# Shaping a nanobody for a Tenacibaculum lipocalin-like protein

A glutamate, charged yet flanked by oily side chains, marks the binding site on this lipocalin-like domain-containing protein from Tenacibaculum. All structures and outcomes here are computed predictions, not measurements.

Target sequence: MKKLVLALFLGLLTFTVKAQEVETILTSGKWFIESIQEKGEEPELASNKTDEWLVFSKDGKVEENHFGDSKTFSWTYDKSKKMIKLSGDETIFHRVIEISESKLIIELVEDLENSDDNLMITYIK

Starting nanobody (VHH): EVQLVESGGGVVQPGGSLRLSCAASGFPFGVSRLYWYRQAAGIERELIASISRRGNTEYVDSVKGRFTISRDNSENTMYLQMNSLRAEDTGLYYCAKPIGFLGPPSGDPPESDLVWGQGTLVTVSS

Predicted starting complex, target first:
């Protein structure tokens, strides 16, 4: 009984820490584009990483900058689906594939009916 | 800097053909979705064709079967082959790309989400 209760308690703590960690890591700094990959293709490296970046803010805004041109979205994170919800004139969903303190991989949905055409973007800090 | 430069516009008689080019630089061309828009006098810019990274094309009904969008990733250039031109095809033709990668999932994004070229004029006169 003690071992089962401890295991369940640790499982719950890990789940809670992981969910908070995702949003904390997302907002922890500026994410520079490293590569773009179409499914089934080799990754293409970005030509100028320092001029293409994302910043997620704790106030619920995300800024994407591309050579001085910026677009801002509102964002939230759905931990059960591992989805970033982006809101502006339209609502857009991007899946978090991988996240660490130095790396973020998201899946951009270009075709809602065909996931094979989705684009994978890798960012680094 | 991102640059999109259209060329190939001109004056043509009805039933004629033109080939437009969009020379691009300053971004990863091969993975960007690309668009052709046109603007007739007194009208808002309208999407006419798009081409995905993999070369999948979409067209509005008014140009379908007459216009062909294509891309050459080795030359960072997009094309619009326009055949069977009509007087209603007269206008300023623009190429465009998304500002970044967080853009909408659809093939017709808001104009504020796009980077635009300066346009090339096509005149179809009888």
């Amino acid at each position: 009984m003690k071992k089962l209760v401890l295991a369940l308690f640790l499982g719950l703590l890990t789940f809670t820490v992981k969910a908070q960690e995702v949003e904390t890591i997302l907002t922890s700094g500026k994410w520079f584009i490293e590569s773009i990959q179409e499914k089934g293709e080799e990754p293409e490296l970005a030509s100028n990483k320092t001029d293409e970046w994302l910043v997620f803010s704790k106030d619920g805004k995300v800024e994407e900058n591309h050579f001085g041109d910026s677009k801002t979205f509102s964002w939230t994170y759905d931990k059960s689906k591992k989805m970033i919800k982006l809101s502006g004139d339209e609502t857009i969903f991007h899946r978090v594939i991988e996240i660490s303190e130095s790396k973020l991989i998201i899946e951009l949905v270009e075709d809602l009916e065909n996931s094979d055409d989705n684009l994978m973007i890798t960012y680094i800090k | 800097e991102v640059q999109l430069v259209e060329s190939g516009g001109g004056v043509v008689q009805p039933g004629g053909s033109l080939r437009l080019s969009c020379a691009a630089s300053g971004f990863p061309f091969g993975v960007s979705r690309l668009y052709w828009y046109r603007q007739a006098a007194g009208i808002e810019r309208e999407l006419i064709a798009s081409i995905s990274r993999r070369g999948n094309t979409e067209y509005v009904d008014s140009v379908k079967g007459r216009f062909t969008i294509s891309r050459d990733n080795s030359e960072n250039t997009m094309y619009l082959q326009m055949n069977s031109l009509r007087a209603e095809d007269t206008g300023l033709y623009y190429c465009a790309k998304p500002i970044g990668f967080l853009g909408p999932p659809s093939g017709d994004p808001p104009e504020s989400d796009l980077v635009w070229g300066q346009g090339t004029l096509v005149t179809v006169s009888s």

Numbering runs sequentially along each chain, without an antibody scheme; that glutamate is the target's E64. Each mutant is built on and compared with the baseline, the best design so far. Swapped residues always belong to the binder, and the partners they touch to the target.

## 1. L102G

Problem: In CDR3, L102 nestles against target L54, E64, F73 and L86, its backbone hydrogen-bonded to E64. What does glycine do here?

Solution: The mutant ranks worse, and no reliable pose emerges. Glycine probably leaves a largely hydrophobic pocket empty and loosens the loop.

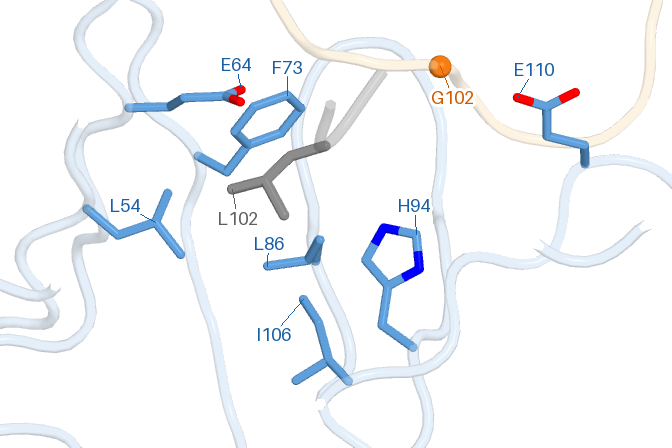
L102G overlaid on the baseline pose, with the old side chain gray, the new residue orange and target residues, including L54, E64, F73 and L86, blue. In every panel, a dashed line is a polar contact in that particular model; the discussion ignores those that don't recur across predictions.

## 2. P104F

Problem: P104 in CDR3 only grazes target E90 and I92. How does phenylalanine fare?

Solution: It ranks worse, and its placement is uncertain. Proline's rigid backbone may matter more here than extra side-chain surface.

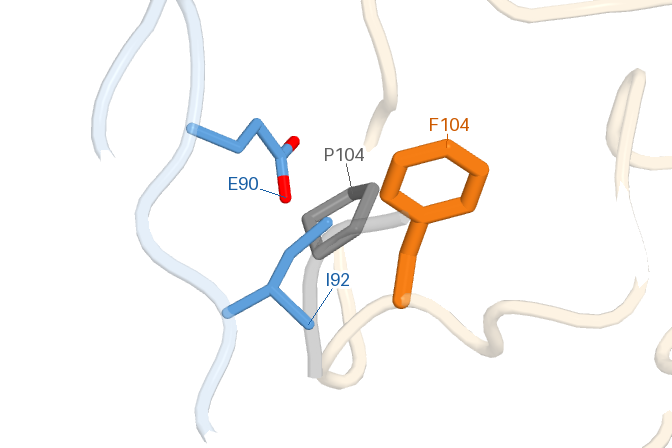
P104F beside target E90 and I92.

## 3. F101G

Problem: F101 in CDR3 rests on target I33, I36 and I121, with a backbone hydrogen bond to E64. What follows a swap to glycine?

Solution: The modelled interface deteriorates. No dependable pose results, plausibly because the isoleucine patch loses its aromatic cover.

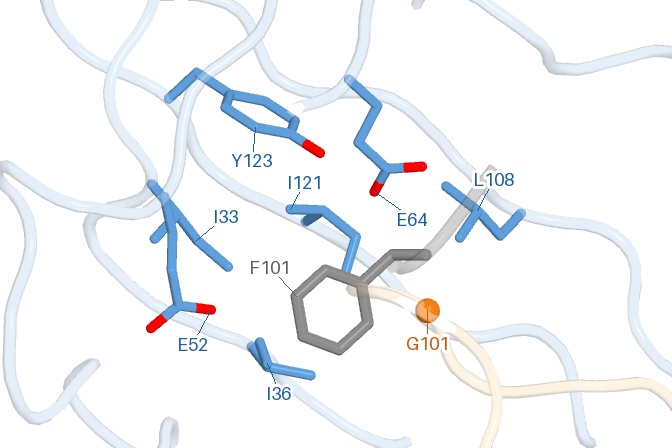
F101G overlaid on the baseline pose near target I33, I36 and I121.

## 4. R53L, I99D, F101I

Problem: R53 in CDR2 forms salt bridges with target E38 and E110. In CDR3, I99 touches H66 and D69, and F101 covers the isoleucines. How do these swaps combine?

Solution: The mutant ranks worse, with its docking unresolved. Lost salt bridges, repulsion from target D69 or the missing ring could each contribute.

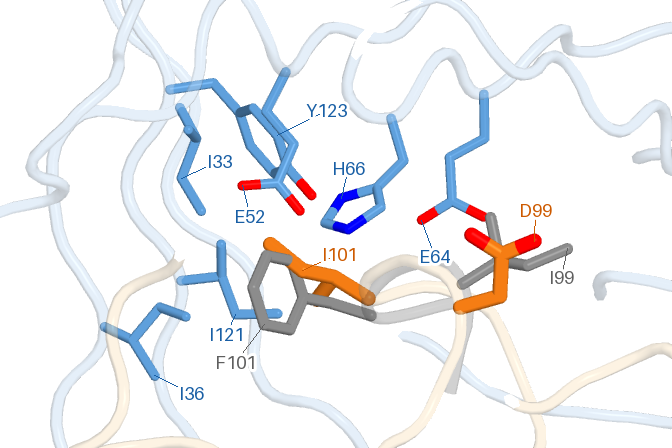
F101I and I99D near target I33, I36, H66 and I121.

## 5. N56D

Problem: N56 in CDR2 has no consistent target partner. What happens with aspartate?

Solution: This ranks better, and N56D enters the baseline. D56 also lacks a steady partner, but binder I99, F101 and P104 now lean on target S70, L108 and I92, respectively. The effect seems indirect; local contacts do not explain it.

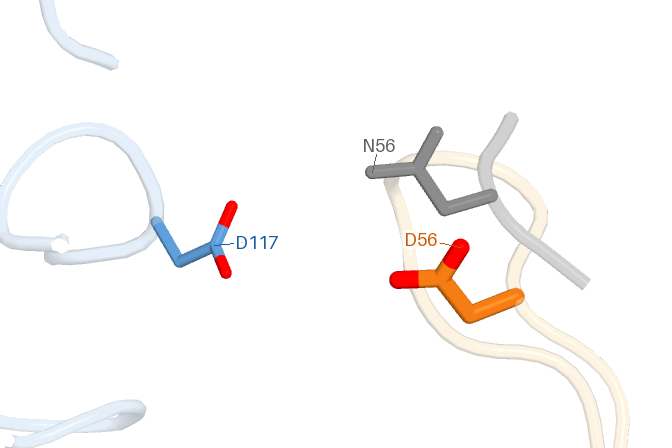
N56D with target D117.

## 6. G26A, R53P, D113Y

Problem: G26 in CDR1 brushes target F67, R53 pairs with E38 and E110, and D113 in CDR3 pairs with K71. Where does this mutant rank?

Solution: It ranks far worse. Y113 gains packing and hydrogen bonds around target F73, D89, E90 and I92, while P53 merely skims E38 and A26 still brushes F67. The lost salt bridges may outweigh the gains.

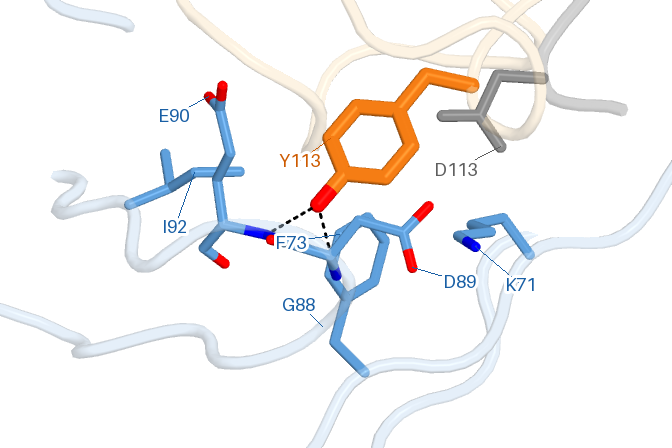
D113Y among target K71, F73, D89, E90 and I92.

## 7. R53V

Problem: Besides bridging target E38 and E110, R53 hydrogen-bonds to the D117 backbone and lies against L119. What does valine alone do?

Solution: The modelled interface deteriorates sharply, leaving no trustworthy pose. This single swap suggests that the acidic patch needs arginine's reach and charge.

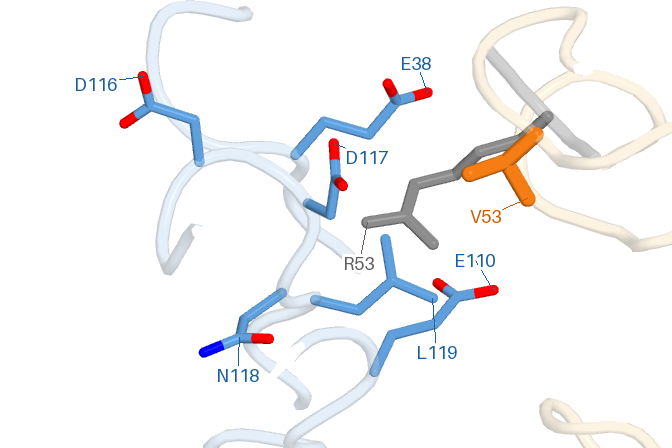
R53V overlaid on the baseline pose near target E38, E110, D117 and L119.

## 8. V31Y, R53Y, R54H

Problem: V31 in CDR1 contacts target I36, E38 and L119. R53 bridges E38 and E110, while its neighbor R54 pairs with D117 and bonds to the D116 backbone. How do rings fare here?

Solution: They rank far worse, without a settled pose. Losing R53 could suffice, so the other swaps cannot be judged.

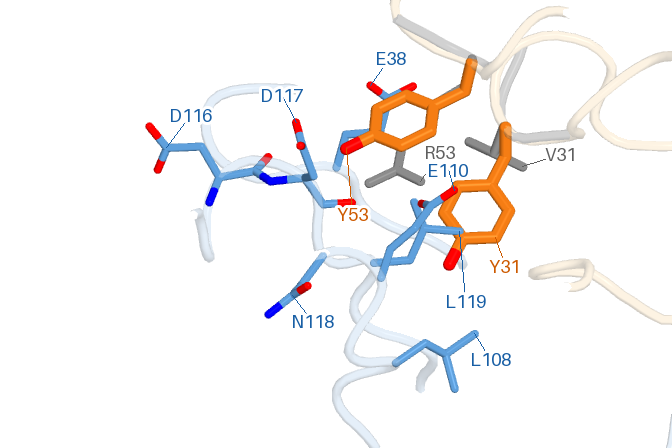
V31Y and R53Y overlaid on the baseline pose near target E38, E110 and L119.

## 9. V31S, R33K, L102I

Problem: V31 sits against target I36, E38 and L119, R33 in CDR1 grazes E110, and L102 fills its pocket. What do these replacements yield?

Solution: The ranking is far worse and the pose uncertain. Serine may sacrifice hydrophobic contact, or isoleucine's branching may misfit the pocket; no swap is isolated.

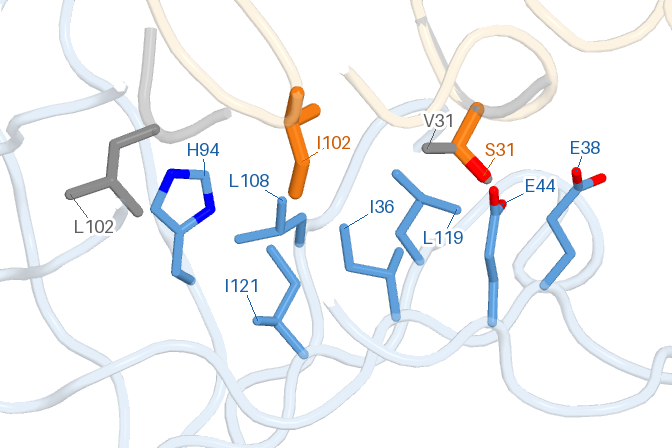
L102I and V31S overlaid on the baseline pose near target I36, H94 and L119.

## 10. V31L, G100N, F101M

Problem: V31 and F101 share target I36, while G100 in CDR3 lightly touches E64 and H66. How does the interface respond?

Solution: The modelled interface deteriorates greatly, with no reliable geometry. Crowding at binder positions 31 or 100 is possible, as is a cost from losing the flat ring.

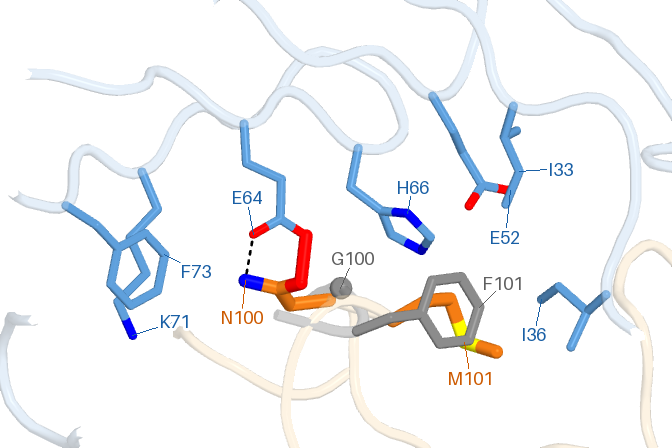
F101M and G100N near target I33, I36, E64 and H66.

## 11. P28F, G30R, R54H

Problem: In CDR1, P28 touches target I36 and G30 skims E38; in CDR2, R54 pairs with D117. What comes of changing them together?

Solution: The mutant ranks far better, and all three swaps join the baseline. F28 spreads across target I33, I36, E44, L45, A46 and E52, and R30 forms salt bridges with E38 and E41. H54 touches D117 without the former salt bridge. Added burial and charge pairing probably help, though their shares are unknown.

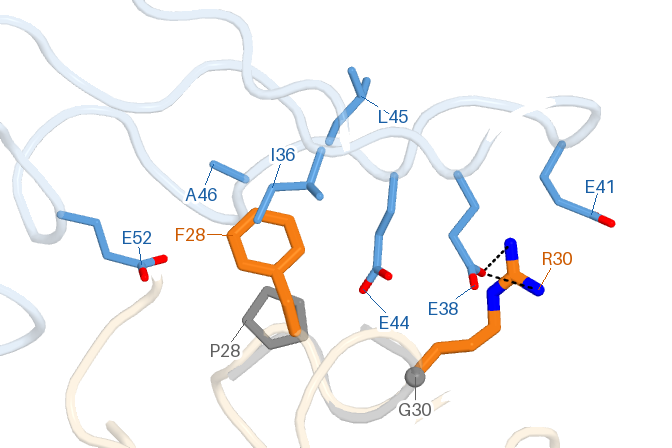
P28F and G30R with target I36, E38, E41, E44 and E52.

## 12. F27R, F28H, R53K

Problem: F27 in CDR1 grazes target E44 and F67, F28 covers the I36 patch, and R53 bridges E38 and E110. What is the combined effect?

Solution: The result ranks far worse. R27 meets E44, H28 hydrogen-bonds to E52 but covers less, and K53 keeps only the E110 bridge. Lysine seemingly cannot reproduce arginine's network, though the other swaps may share responsibility.

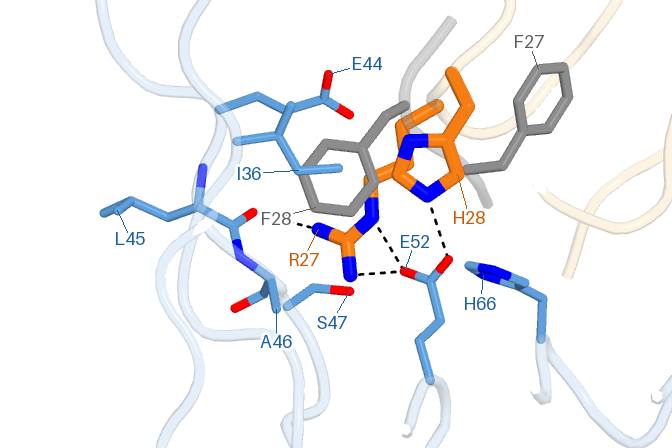
F28H and F27R near target I36, E44 and E52.

## 13. L114V

Problem: L114 in CDR3 makes no lasting target contact. How does valine compare?

Solution: Valine ranks worse and likewise finds no steady partner. The contacts offer no explanation.

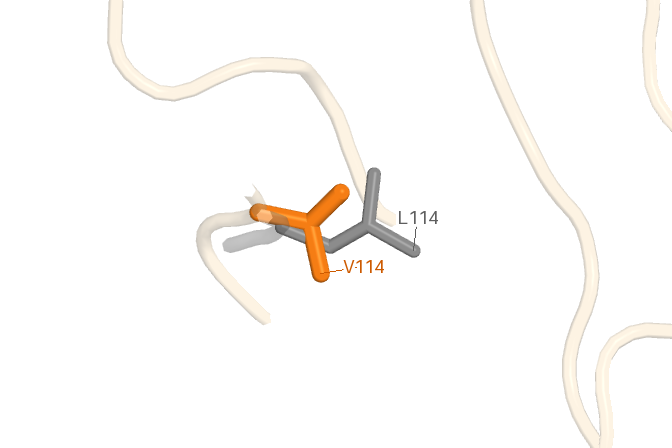
L114V, with no target residue close enough to draw.

## 14. H54D, L102G, D113N

Problem: H54 touches target D117, L102 occupies its pocket, and D113 pairs with K71. What do these swaps bring?

Solution: The modelled interface deteriorates severely. D54 faces the like-charged D117, G102 loses steady contact, and N113 scarcely reaches K71. L102G is unfavorable alone in mutant 1, and poorer charge matching probably compounds it.

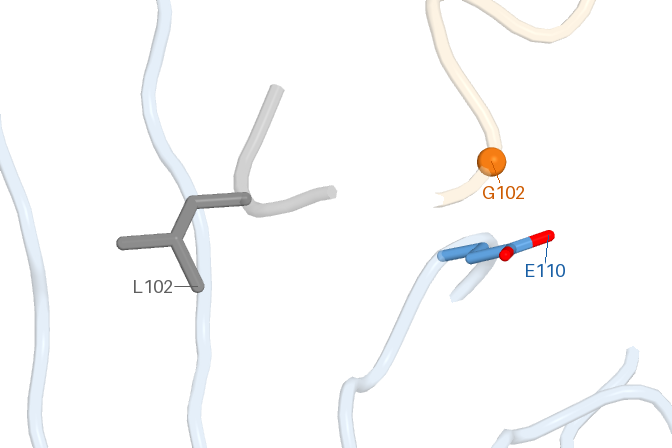
L102G near target E110, with the old binder overlaid on the new pose.

## 15. F28Y, F101I, L102N

Problem: F28 and F101 share target I33 and I36, and the backbones of F101 and L102 bond to E64. How does this trio fare?

Solution: It ranks far worse. Y28 shifts and hydrogen-bonds to target D51, N102 moves to I92 and L108, and the backbone bonds to E64 vanish. Altered shape and polarity likely unseat CDR3.

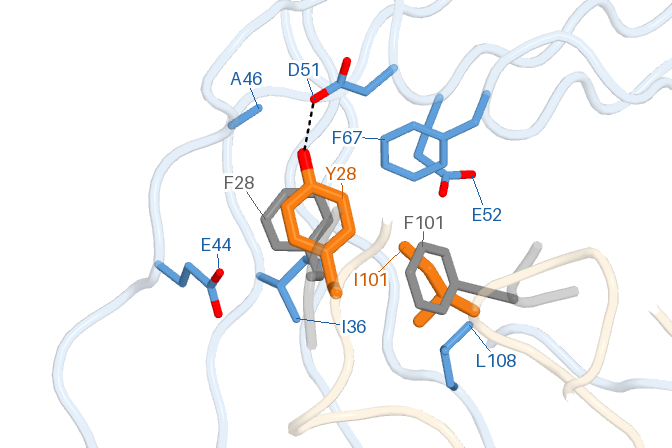
F28Y and F101I near target I36, D51, F67 and L108.

## 16. G26Y, I99Y, P104Y

Problem: G26 brushes target F67, I99 contacts H66 and D69, and P104 rests on E90 and I92. What if all become tyrosine?

Solution: The mutant ranks far worse. Y99 hydrogen-bonds to the target backbone at E64, D69 and K71, but Y104 loses I92, and binder L102 loses L54 and its E64 bond. The new contacts may displace more useful ones.

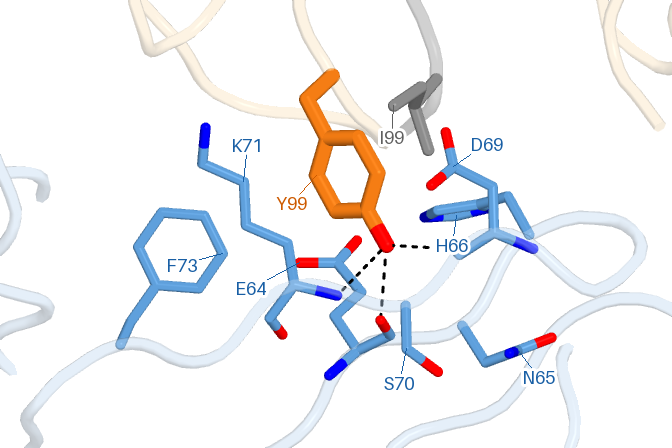
I99Y with target E64, H66, D69, K71 and F73.

## 17. P104S

Problem: P104 lies against target E90 and I92. What does the small, polar serine do?

Solution: The modelled interface deteriorates markedly. S104 only grazes E90, binder L102 loses its backbone bond to target H94, and binder D113 nears the like-charged D89. Together with P104F, this suggests that proline holds the loop in shape.

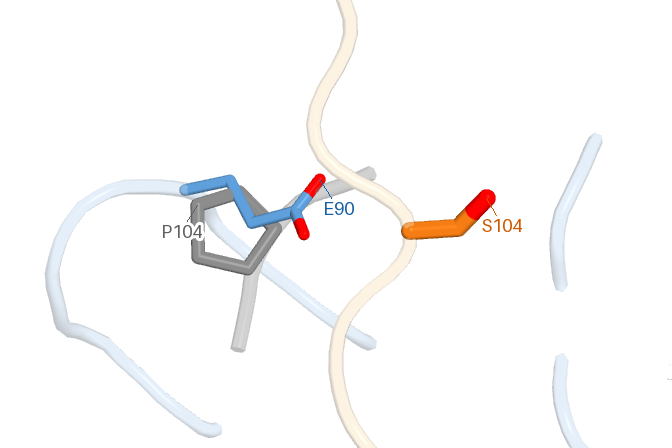
P104S beside target E90, with the old binder overlaid on the new pose.

## 18. V31F, I99K, L102H

Problem: V31 touches target I36, E38 and L119, I99 meets H66 and D69, and L102 sits in its pocket. Where does this combination land?

Solution: It ranks far worse. F31 broadens its contacts and K99 pairs with D69, but H102 abandons L54, F73 and L86 while bonding to E64. Binder R30 loses its E38 bridge, and F101 its E64 bond. The vacated pocket plausibly contributes.

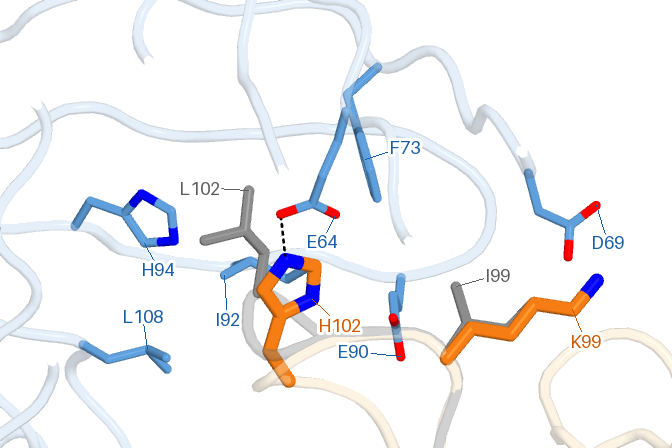
L102H and I99K near target E64, D69 and I92, with the old binder overlaid on the new pose.

## What the predictions favor

The best design is mutant 11, which carries P28F, G30R, R54H and N56D. It ranks far better than the start, with a confidently predicted interface.

Final sequence: EVQLVESGGGVVQPGGSLRLSCAASGFFFRVSRLYWYRQAAGIERELIASISRHGDTEYVDSVKGRFTISRDNSENTMYLQMNSLRAEDTGLYYCAKPIGFLGPPSGDPPESDLVWGQGTLVTVSS

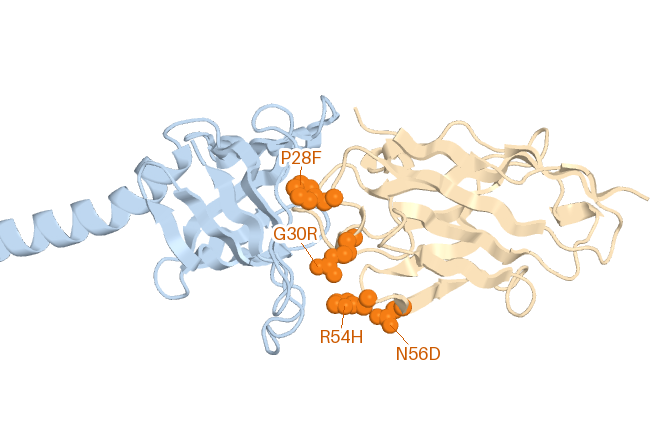
The final complex, with the target pale blue, the binder pale orange and side chains differing from the start as orange spheres.

In CDR3, the predictions favor an aromatic F101 over the target's isoleucines and L102 in the hydrophobic pocket, both with backbones bonded to target E64. A rigid P104 appears to support them, while acidic D113 pairs with target K71.

In CDR2, they favor arginine at 53, spanning target E38 and E110, and aspartate at 56 for reasons that remain unclear. In CDR1, a hydrophobic ring at 28 and a positive side chain at 30 suit the surface, although they are introduced only together with R54H.

The models argue against small or polar residues at binder position 102, against replacing R53, F101 or P104, and against gaining new contacts at the expense of these central ones.